# Tuning a minibinder against a CoA-binding protein

The target is a CoA-binding protein from Acidobacteriota.

Target sequence: MFGPVSDGMRLFHSKSSVAVVGYSENPDRVVGKITSFLIEEGNRVTGINPKHNGAPEAKIPVKQKLADLEEAVDIIQVFRNSTALPDLAKEILSLPWRPKMVWCQQGVFHFQFQELLEREGIPVVMDACPYALRSYL

Starting binder sequence: MSEELREVREIREGVDRDLNEFDREYREFRSRNSRRLERLEEAARRSGSPAVARAAEAYAAALQEALRRYEETENRLLSVLVRLIDAERELRQ

The two are predicted to dock like this:
Amino acid sequence: MFGPVSDGMRLFHSKSSVAVVGYSENPDRVVGKITSFLIEEGNRVTGINPKHNGAPEAKIPVKQKLADLEEAVDIIQVFRNSTALPDLAKEILSLPWRPKMVWCQQGVFHFQFQELLEREGIPVVMDACPYALRSYL
Amino acid sequence: MSEELREVREIREGVDRDLNEFDREYREFRSRNSRRLERLEEAARRSGSPAVARAAEAYAAALQEALRRYEETENRLLSVLVRLIDAERELRQ
Repeated sequence: MFGPVSDGMRLFHSKSSVAVVGYSENPDRVVGKITSFLIEEGNRVTGINPKHNGAPEAKIPVKQKLADLEEAVDIIQVFRNSTALPDLAKEILSLPWRPKMVWCQQGVFHFQFQELLEREGIPVVMDACPYALRSYL
Repeated sequence: MSEELREVREIREGVDRDLNEFDREYREFRSRNSRRLERLEEAARRSGSPAVARAAEAYAAALQEALRRYEETENRLLSVLVRLIDAERELRQ
């Protein structure tokens, strides 16, 4: 479920590339705070939001889907409802590249999602907040 | 280093070890039983047996419940770990 939290925090502290699935410009969403934290740690962050309309206001690049990324990312950070995770697994496994890790935010988990990705060699952390763990390591 | 800081750090390290060991057990349990359930579901499809299908449904429900208990335990231990990390940082000031 939680997966290799120490490995994930090491990656977040190592100036990684990160795709934030479920990215939102809505200030009421926690994803904004976590995205800001990841940027402050030196990571290169791209938002993934299928409803993105190309408006120029975003602090970070935004793409509509993972397949639109021009390069692999080190970490896929997930803020989607847990019920969306089975479809997300199919999307991730259809990419021509693999992340080093998938990290699902606190409150986000699906046991079959983790099983499927780990069978394919992709470590999965679930139900954890990287900000809460920021001093870990 | 104060004696309190050393003690809290030692406890935090123990909780970290226990959480890592528990997570390993969870992953082995999840993988083993997911594969068994998949085989039983396939057998139900091949046989067309209502009894096998009912067994697969009961197993799926029991597995989901067991995995939720792992999630609850690990979540609680992780919450404790975070509090211990914060306490260490405070004591270092």

Every structure and binding outcome here is a computer prediction, with nothing measured in the lab.

## Around the target's Phe111 and Glu115

Trial 1 makes the mutation S31H on the binder's first helix, where Ser31 only grazes the target's Glu115. Introducing it sharply decreases predicted affinity. His31 packs on Glu115 and hydrogen bonds to it, but elsewhere the binder's Asp16 and Arg89 lose hydrogen bonds to the target's Tyr136 and Ser135. The local gain may come at the cost of the fit farther away. The starting design remains the incumbent, the best so far.

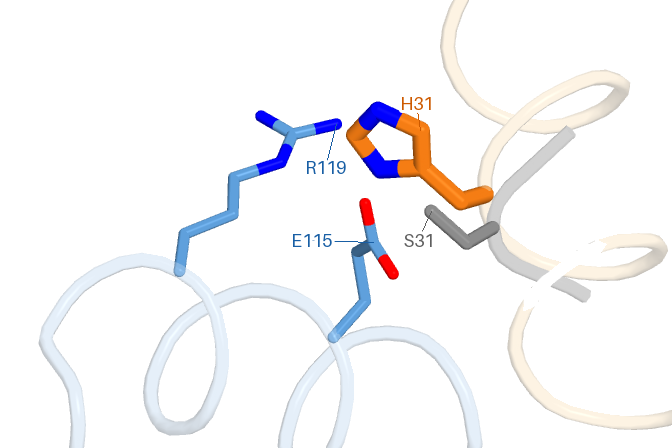
S31H beside the target's Glu115 and Arg119, with the old side chain in gray, the new one in orange and target residues in blue. Each close-up shows one of several predicted models, with close polar atoms joined by dashes; the text counts only contacts that most of the models share.

Trial 2 examines Q64R on the second helix, where Gln64 rests against the target's Phe111. Modelled binding is greatly diminished, and the variant has no reliable placement on the target. A long, charged arginine may be awkward beside this aromatic ring.

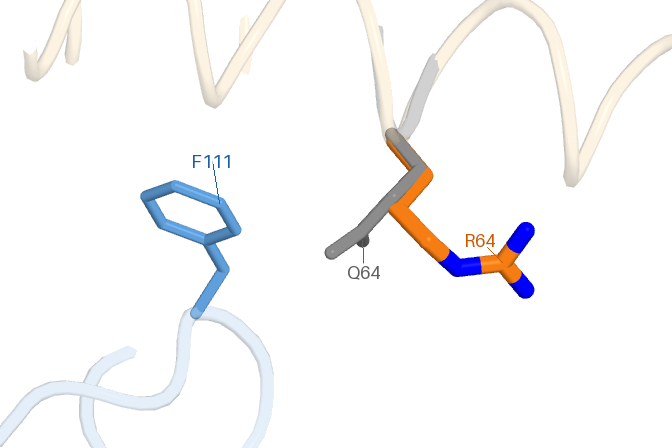
Q64R overlaid on the earlier pose, near the target's Phe111.

Trial 3 pairs R27Q with L81Y. The binder's Arg27 brushes the target's Glu118, and Leu81 packs on the target's Tyr136. The variant's predicted affinity falls steeply, with no dependable pose to inspect. Losing a positive charge near Glu118 could hurt, as could crowding Tyr136 with another ring.

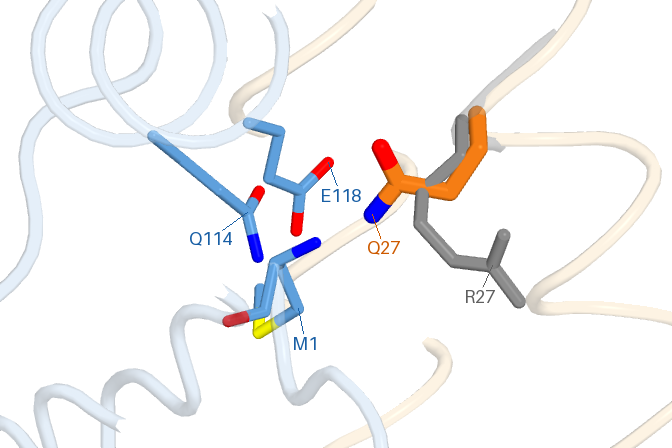
R27Q overlaid on the earlier pose, with the target's Met1, Gln114 and Glu118.

Trial 4 tries R30H. The binder's Arg30 packs on the target's Gln114 and Glu115, hydrogen bonds to Gln114, and forms salt bridges with Glu115 and Glu118. Next to the incumbent, this variant is predicted to bind far worse. Its position on the target is uncertain, but a shorter, mostly neutral histidine is unlikely to replace those salt bridges.

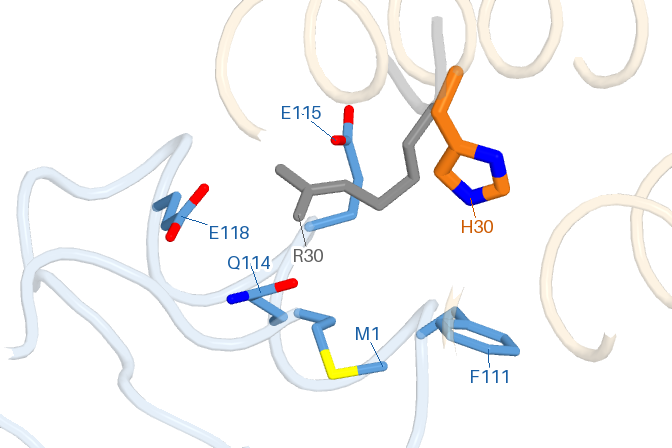
R30H overlaid on the earlier pose, facing the target's Gln114, Glu115 and Glu118.

Trial 5 combines L67K and E71S. Both original residues pack on the target's Phe111, and Glu71 also touches the target's Met1 while sitting near the like charge of its Asp127. The mutations severely compromise predicted affinity, and no convincing complex emerges. Swapping a greasy leucine for a charged lysine against Phe111 is a plausible cause, though the serine may contribute.

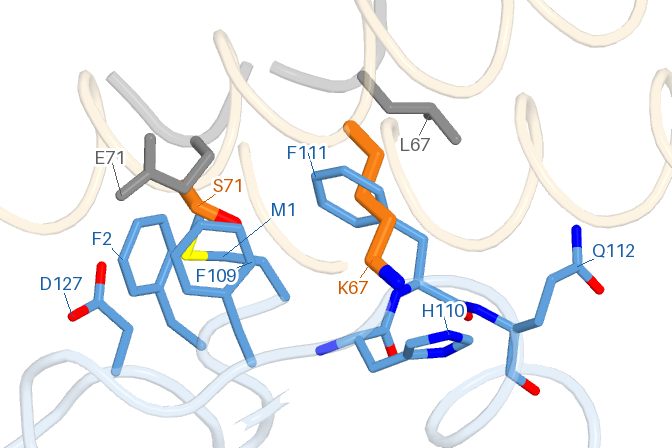
L67K and E71S overlaid on the earlier pose, among target residues including Met1, Phe111 and Asp127.

## Binder position 30 and the second helix

Trial 6 makes R30Y and Q64N, altering the binder's link to the target's Glu115 and Glu118 along with its contact on Phe111. Introducing the pair greatly lowers computed affinity and leaves the pose unresolved. Tyrosine removes a charge and asparagine shortens a side chain's reach, and either could matter.

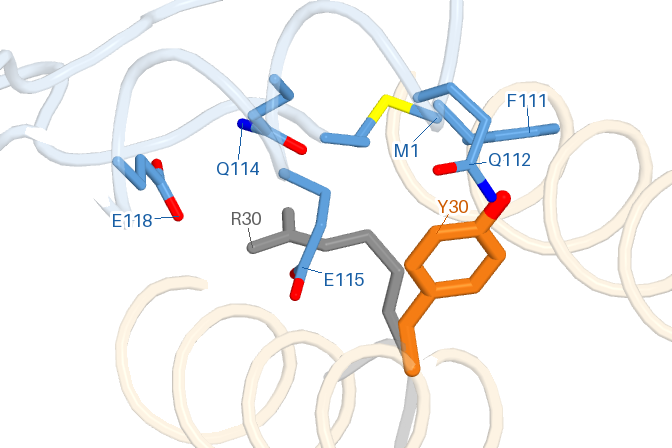
R30Y overlaid on the earlier pose, near the target's Phe111, Gln114, Glu115 and Glu118.

Trial 7 examines R30F with E74R, replacing the salt-bridging arginine and a glutamate that lies against the target's Met1 and Phe2. Predicted binding is much weaker, with no trustworthy pose. Phenylalanine offers the target's glutamates no charge to pair with, but its effect cannot be separated here from the charge reversal at binder position 74.

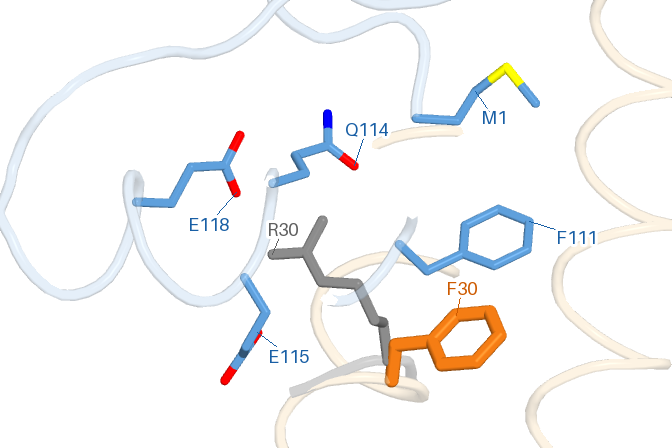
R30F overlaid on the earlier pose, alongside the target's Gln114, Glu115 and Glu118.

Trial 8 takes R30Y alone, again at the arginine that reaches the target's Gln114, Glu115 and Glu118. The variant's modelled affinity drops heavily, and it finds no settled placement. R30Y therefore does damage without Q64N, suggesting that a ring and a hydroxyl cannot substitute for the charge.

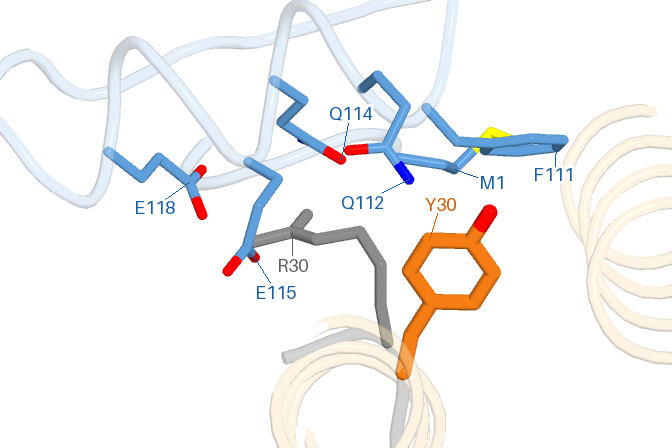
R30Y as a single mutation overlaid on the earlier pose, with the target's Gln114, Glu115 and Glu118.

Trial 9 swaps the same salt-bridging arginine for a small polar residue, R30S. Compared with the incumbent, the variant is expected to bind much worse, and its pose is again uncertain. Since small and large replacements both suffer, the likely problem is the loss of arginine's charge and reach.

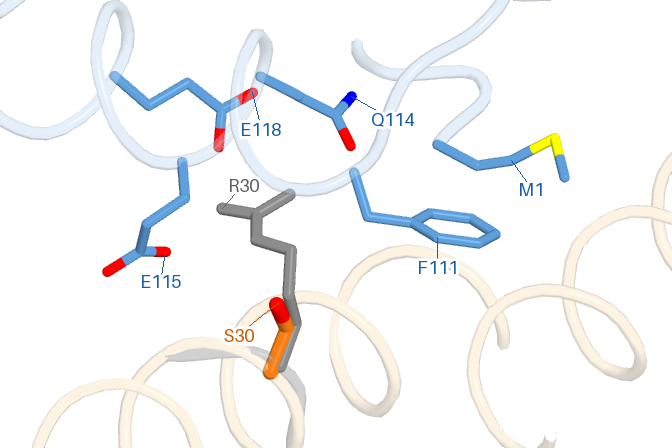
R30S overlaid on the earlier pose, opposite the target's Gln114, Glu115 and Glu118.

Trial 10 joins N75K and I85S. The binder's Asn75 touches the target's Phe2, while Ile85 packs on the target's Ser135 and Tyr136. These mutations badly compromise predicted affinity and yield no reliable complex. Serine would strip hydrophobic cover from Tyr136, and lysine would put a charge by Phe2, so either may be responsible.

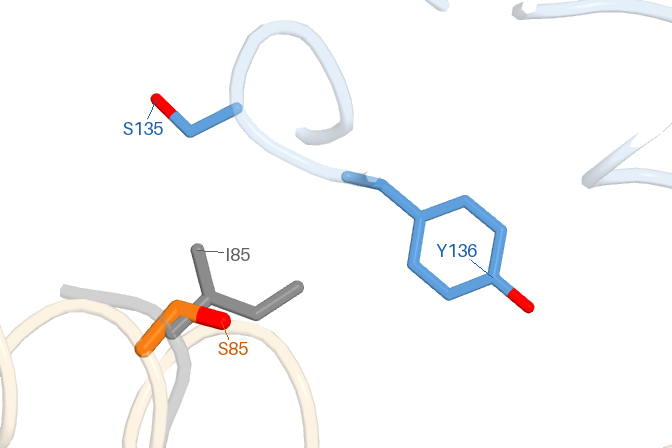
I85S overlaid on the earlier pose, next to the target's Ser135 and Tyr136.

## Binder positions 31 and 71

Trial 11 puts S31L at the serine that skims the target's Glu115. Introducing leucine causes a large fall in predicted affinity, and the binder cannot be placed with confidence. A purely hydrophobic side chain probably makes a poor neighbour for a carboxylate.

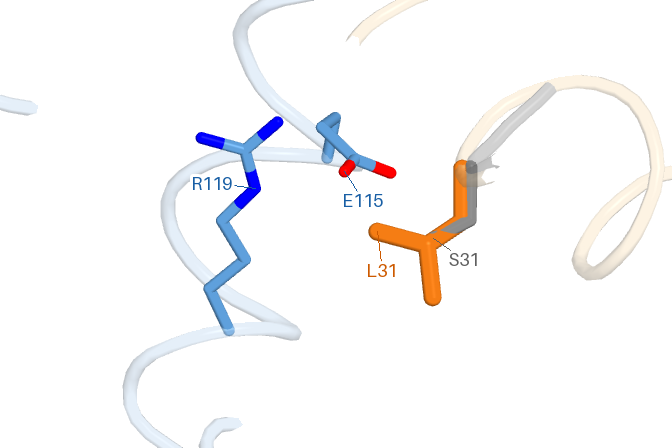
S31L overlaid on the earlier pose, by the target's Glu115 and Arg119.

Trial 12 examines S31H together with E71N. Ser31 has only its faint contact with the target's Glu115, and Glu71 packs on the target's Met1 and Phe111, close to the negative Asp127. Predicted binding is enhanced, and the double mutant becomes the incumbent.

His31 again packs on Glu115 and hydrogen bonds to it. Asn71 now packs on the target's Phe109 and hydrogen bonds to the backbone of its Met126. The neighbours adjust too: the binder's Tyr26 moves from Phe111 to Phe109, Leu63 meets Phe111, and Gln64 bonds to the Phe109 backbone. Farther off, Asp16 loses its bond to the target's Tyr136, and Ile85 its packing on Ser135.

S31H alone fared much worse, so E71N makes the difference in this background, probably by removing repulsion from Asp127 while keeping a polar group. E71N is not tested alone, so whether the histidine helps it is unknown.

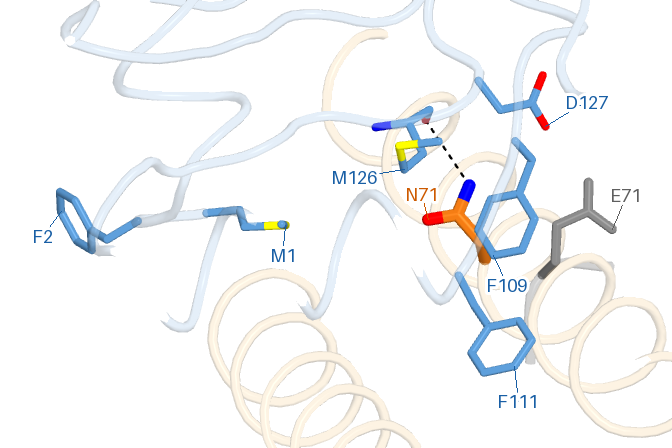
E71N among the target's Phe109, Phe111, Met126 and Asp127.

## Along both binder helices

Trial 13 makes A66I, at a second-helix alanine with no consistent target contact. The variant's predicted affinity is about the same, and the incumbent stays. Ile66 does not engage the target either, which likely explains the indifference, although His31 loses its packing on the target's Glu115.

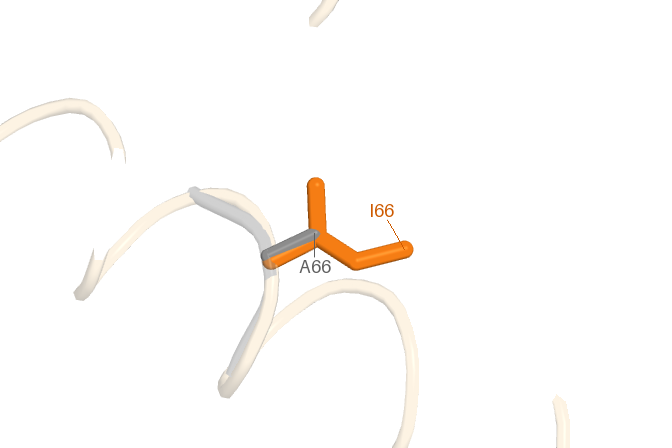
A66I, with no target residue close enough to draw.

Trial 14 pairs Y26F with V82I. The binder's Tyr26 packs on the target's Phe109 and Gln114 and hydrogen bonds to Gln114, while Val82 touches the target's Tyr136. Against the incumbent, the variant is predicted to bind far worse. Ile82 spreads across the target's Leu133, Ser135 and Tyr136, but Phe26 keeps no stable contact, and the binder's Gln64 and Asn71 slip off Phe111 and Phe109, respectively. The missing tyrosine hydroxyl is a reasonable suspect, though neither mutation is isolated.

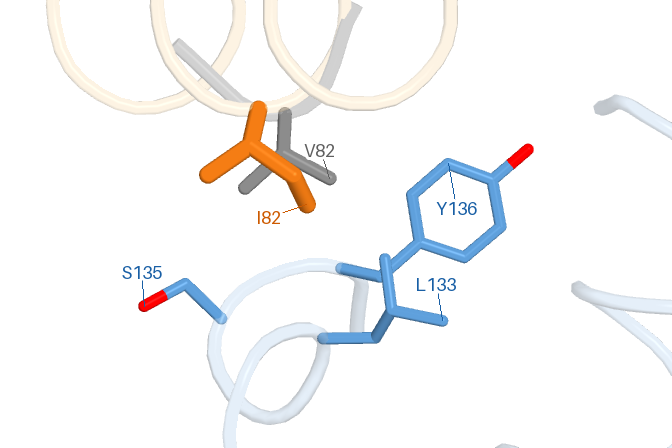
V82I against the target's Leu133, Ser135 and Tyr136.

Trial 15 tries E7L, early in the first helix, where Glu7 has no lasting contact with the target. The mutation leaves computed affinity essentially intact and is not kept. Leu7 also stays clear of the target, so its hydrophobic surface presumably has nothing there to cover.

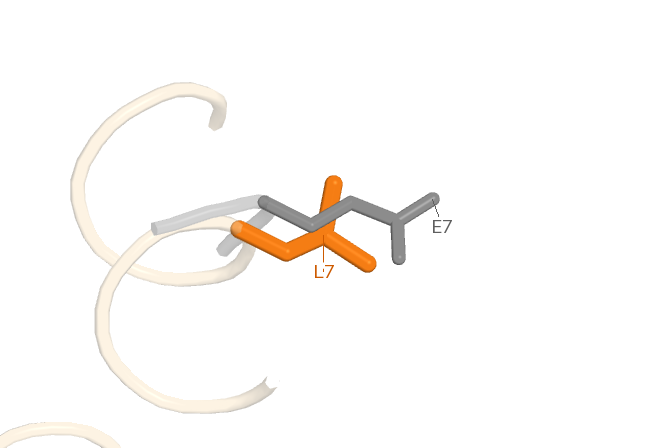
E7L, with no target residue within drawing range.

Trial 16 makes R30F alone. In this incumbent, Arg30 packs on the target's Phe111 as well as holding Gln114, Glu115 and Glu118. Introducing phenylalanine sharply reduces predicted affinity. Phe30 only brushes Gln114 and Glu115, and the binder's Tyr26 loses its hold on Phe109 and Gln114. The binder's Arg27 picks up a salt bridge to Glu118, but that does not compensate. Arg30 appears to support its neighbour's contacts along with its own.

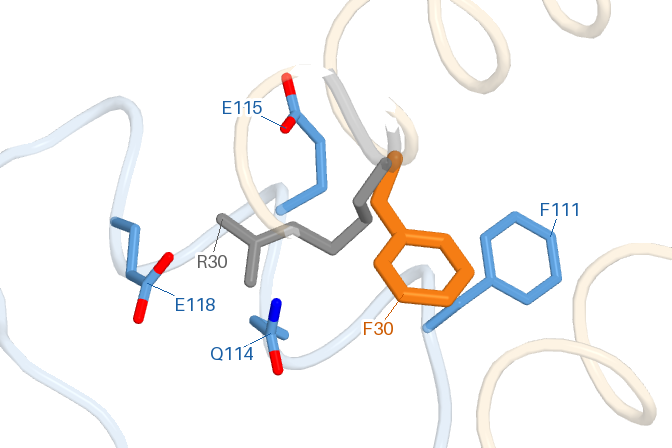
R30F with the target's Phe111, Gln114, Glu115 and Glu118.

Trial 17 examines E7L and A66I together, at two positions without steady target contacts. Modelled binding is about unchanged, and the incumbent stands. Neither new side chain engages the target. The binder's Asn71 gains a hydrogen bond to the target's Asp127, with no clear benefit.

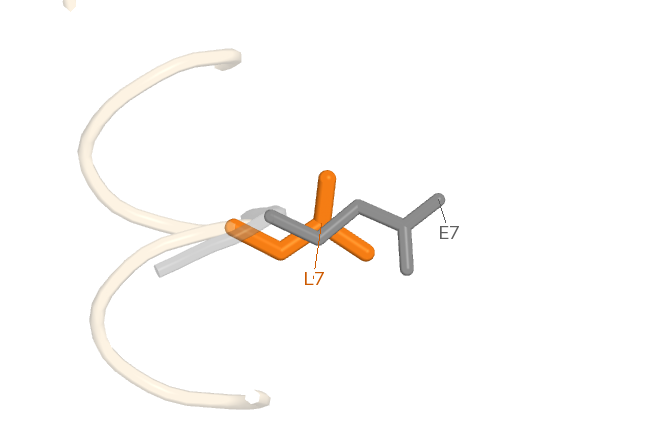
E7L in the double mutant, with no target residue near enough to show.

## Around the target's Ser135 and Tyr136

Trial 18 makes L81A, trimming a leucine that packs on the target's Tyr136. The variant's predicted affinity increases, and it becomes the incumbent. Ala81 still touches Tyr136, and the binder's Asp16 recovers its hydrogen bond to that tyrosine. Asn71 also bonds to the target's Asp127, and Arg89 packs on its Ser135. A smaller side chain may let Tyr136 settle more comfortably between the binder's helices. That would fit the poor showing of the variant carrying L81Y, although it also had R27Q.

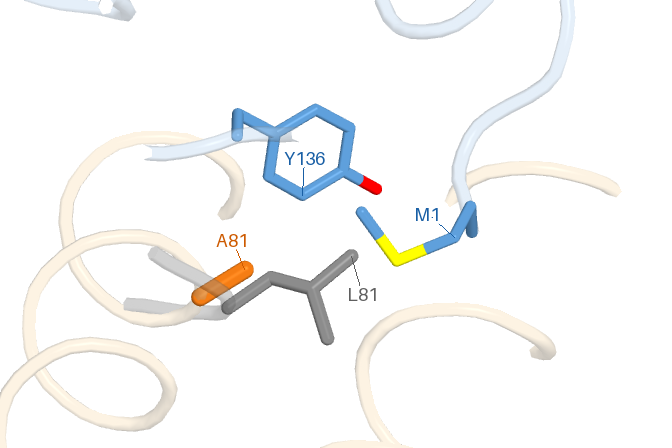
L81A beside the target's Tyr136 and Met1.

Trial 19 tries D86M, at an aspartate that hydrogen bonds to the target's Ser135. Next to the incumbent, the variant is predicted to bind about equally well, and it is not carried forward. Met86 makes only glancing contact with Ser135, but the binder's Arg89 gains a hydrogen bond to that serine, perhaps offsetting the loss.

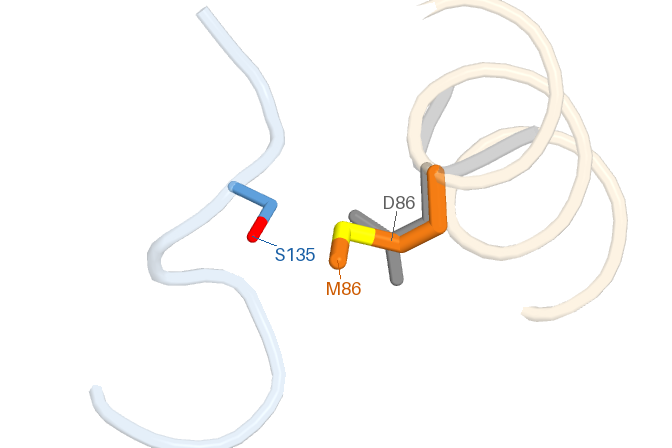
D86M next to the target's Ser135.

## The whole interface

The best design overall comes from trial 18. It carries S31H, E71N and L81A, and is predicted to bind far better than the start, with a confidently modelled interface.

Final binder sequence: MSEELREVREIREGVDRDLNEFDREYREFRHRNSRRLERLEEAARRSGSPAVARAAEAYAAALQEALRRYNETENRLLSVAVRLIDAERELRQ

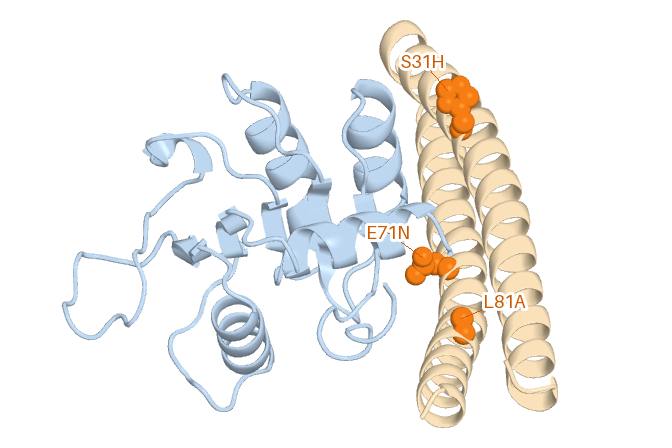
The final complex, with the target in pale blue, the binder in pale orange and the side chains that differ from the start as orange spheres.

At the target's Gln114, Glu115 and Glu118, the predictions favor a long, positive side chain: every variant lacking the binder's Arg30 fares far worse. The binder's Tyr26 adds a ring and a hydrogen bond to Gln114, while Arg27 pairs with Glu118 in the final model. At binder position 31, leucine is disfavored, and histidine is supported only alongside Asn71.

The target's Phe109 and Phe111 are covered by the binder's Leu63, Gln64 and Leu67, and the predictions argue against arginine at 64 and, less directly, lysine at 67. Near the target's Asp127, they favor neutral hydrogen bonders, as Asn71 and Asn75 provide, over a glutamate at 71.

Around the target's Tyr136, the favored arrangement is a small Ala81 flanked by hydrophobic Leu78, Val82 and Ile85, with a hydrogen bond from Asp16. The binder's Asp16, Leu19, Asn20 and Asp23 also cradle the target's N-terminal residues in the final model, though none was varied. Adding hydrophobic bulk at binder positions 7, 66 or 86 brings no predicted gain.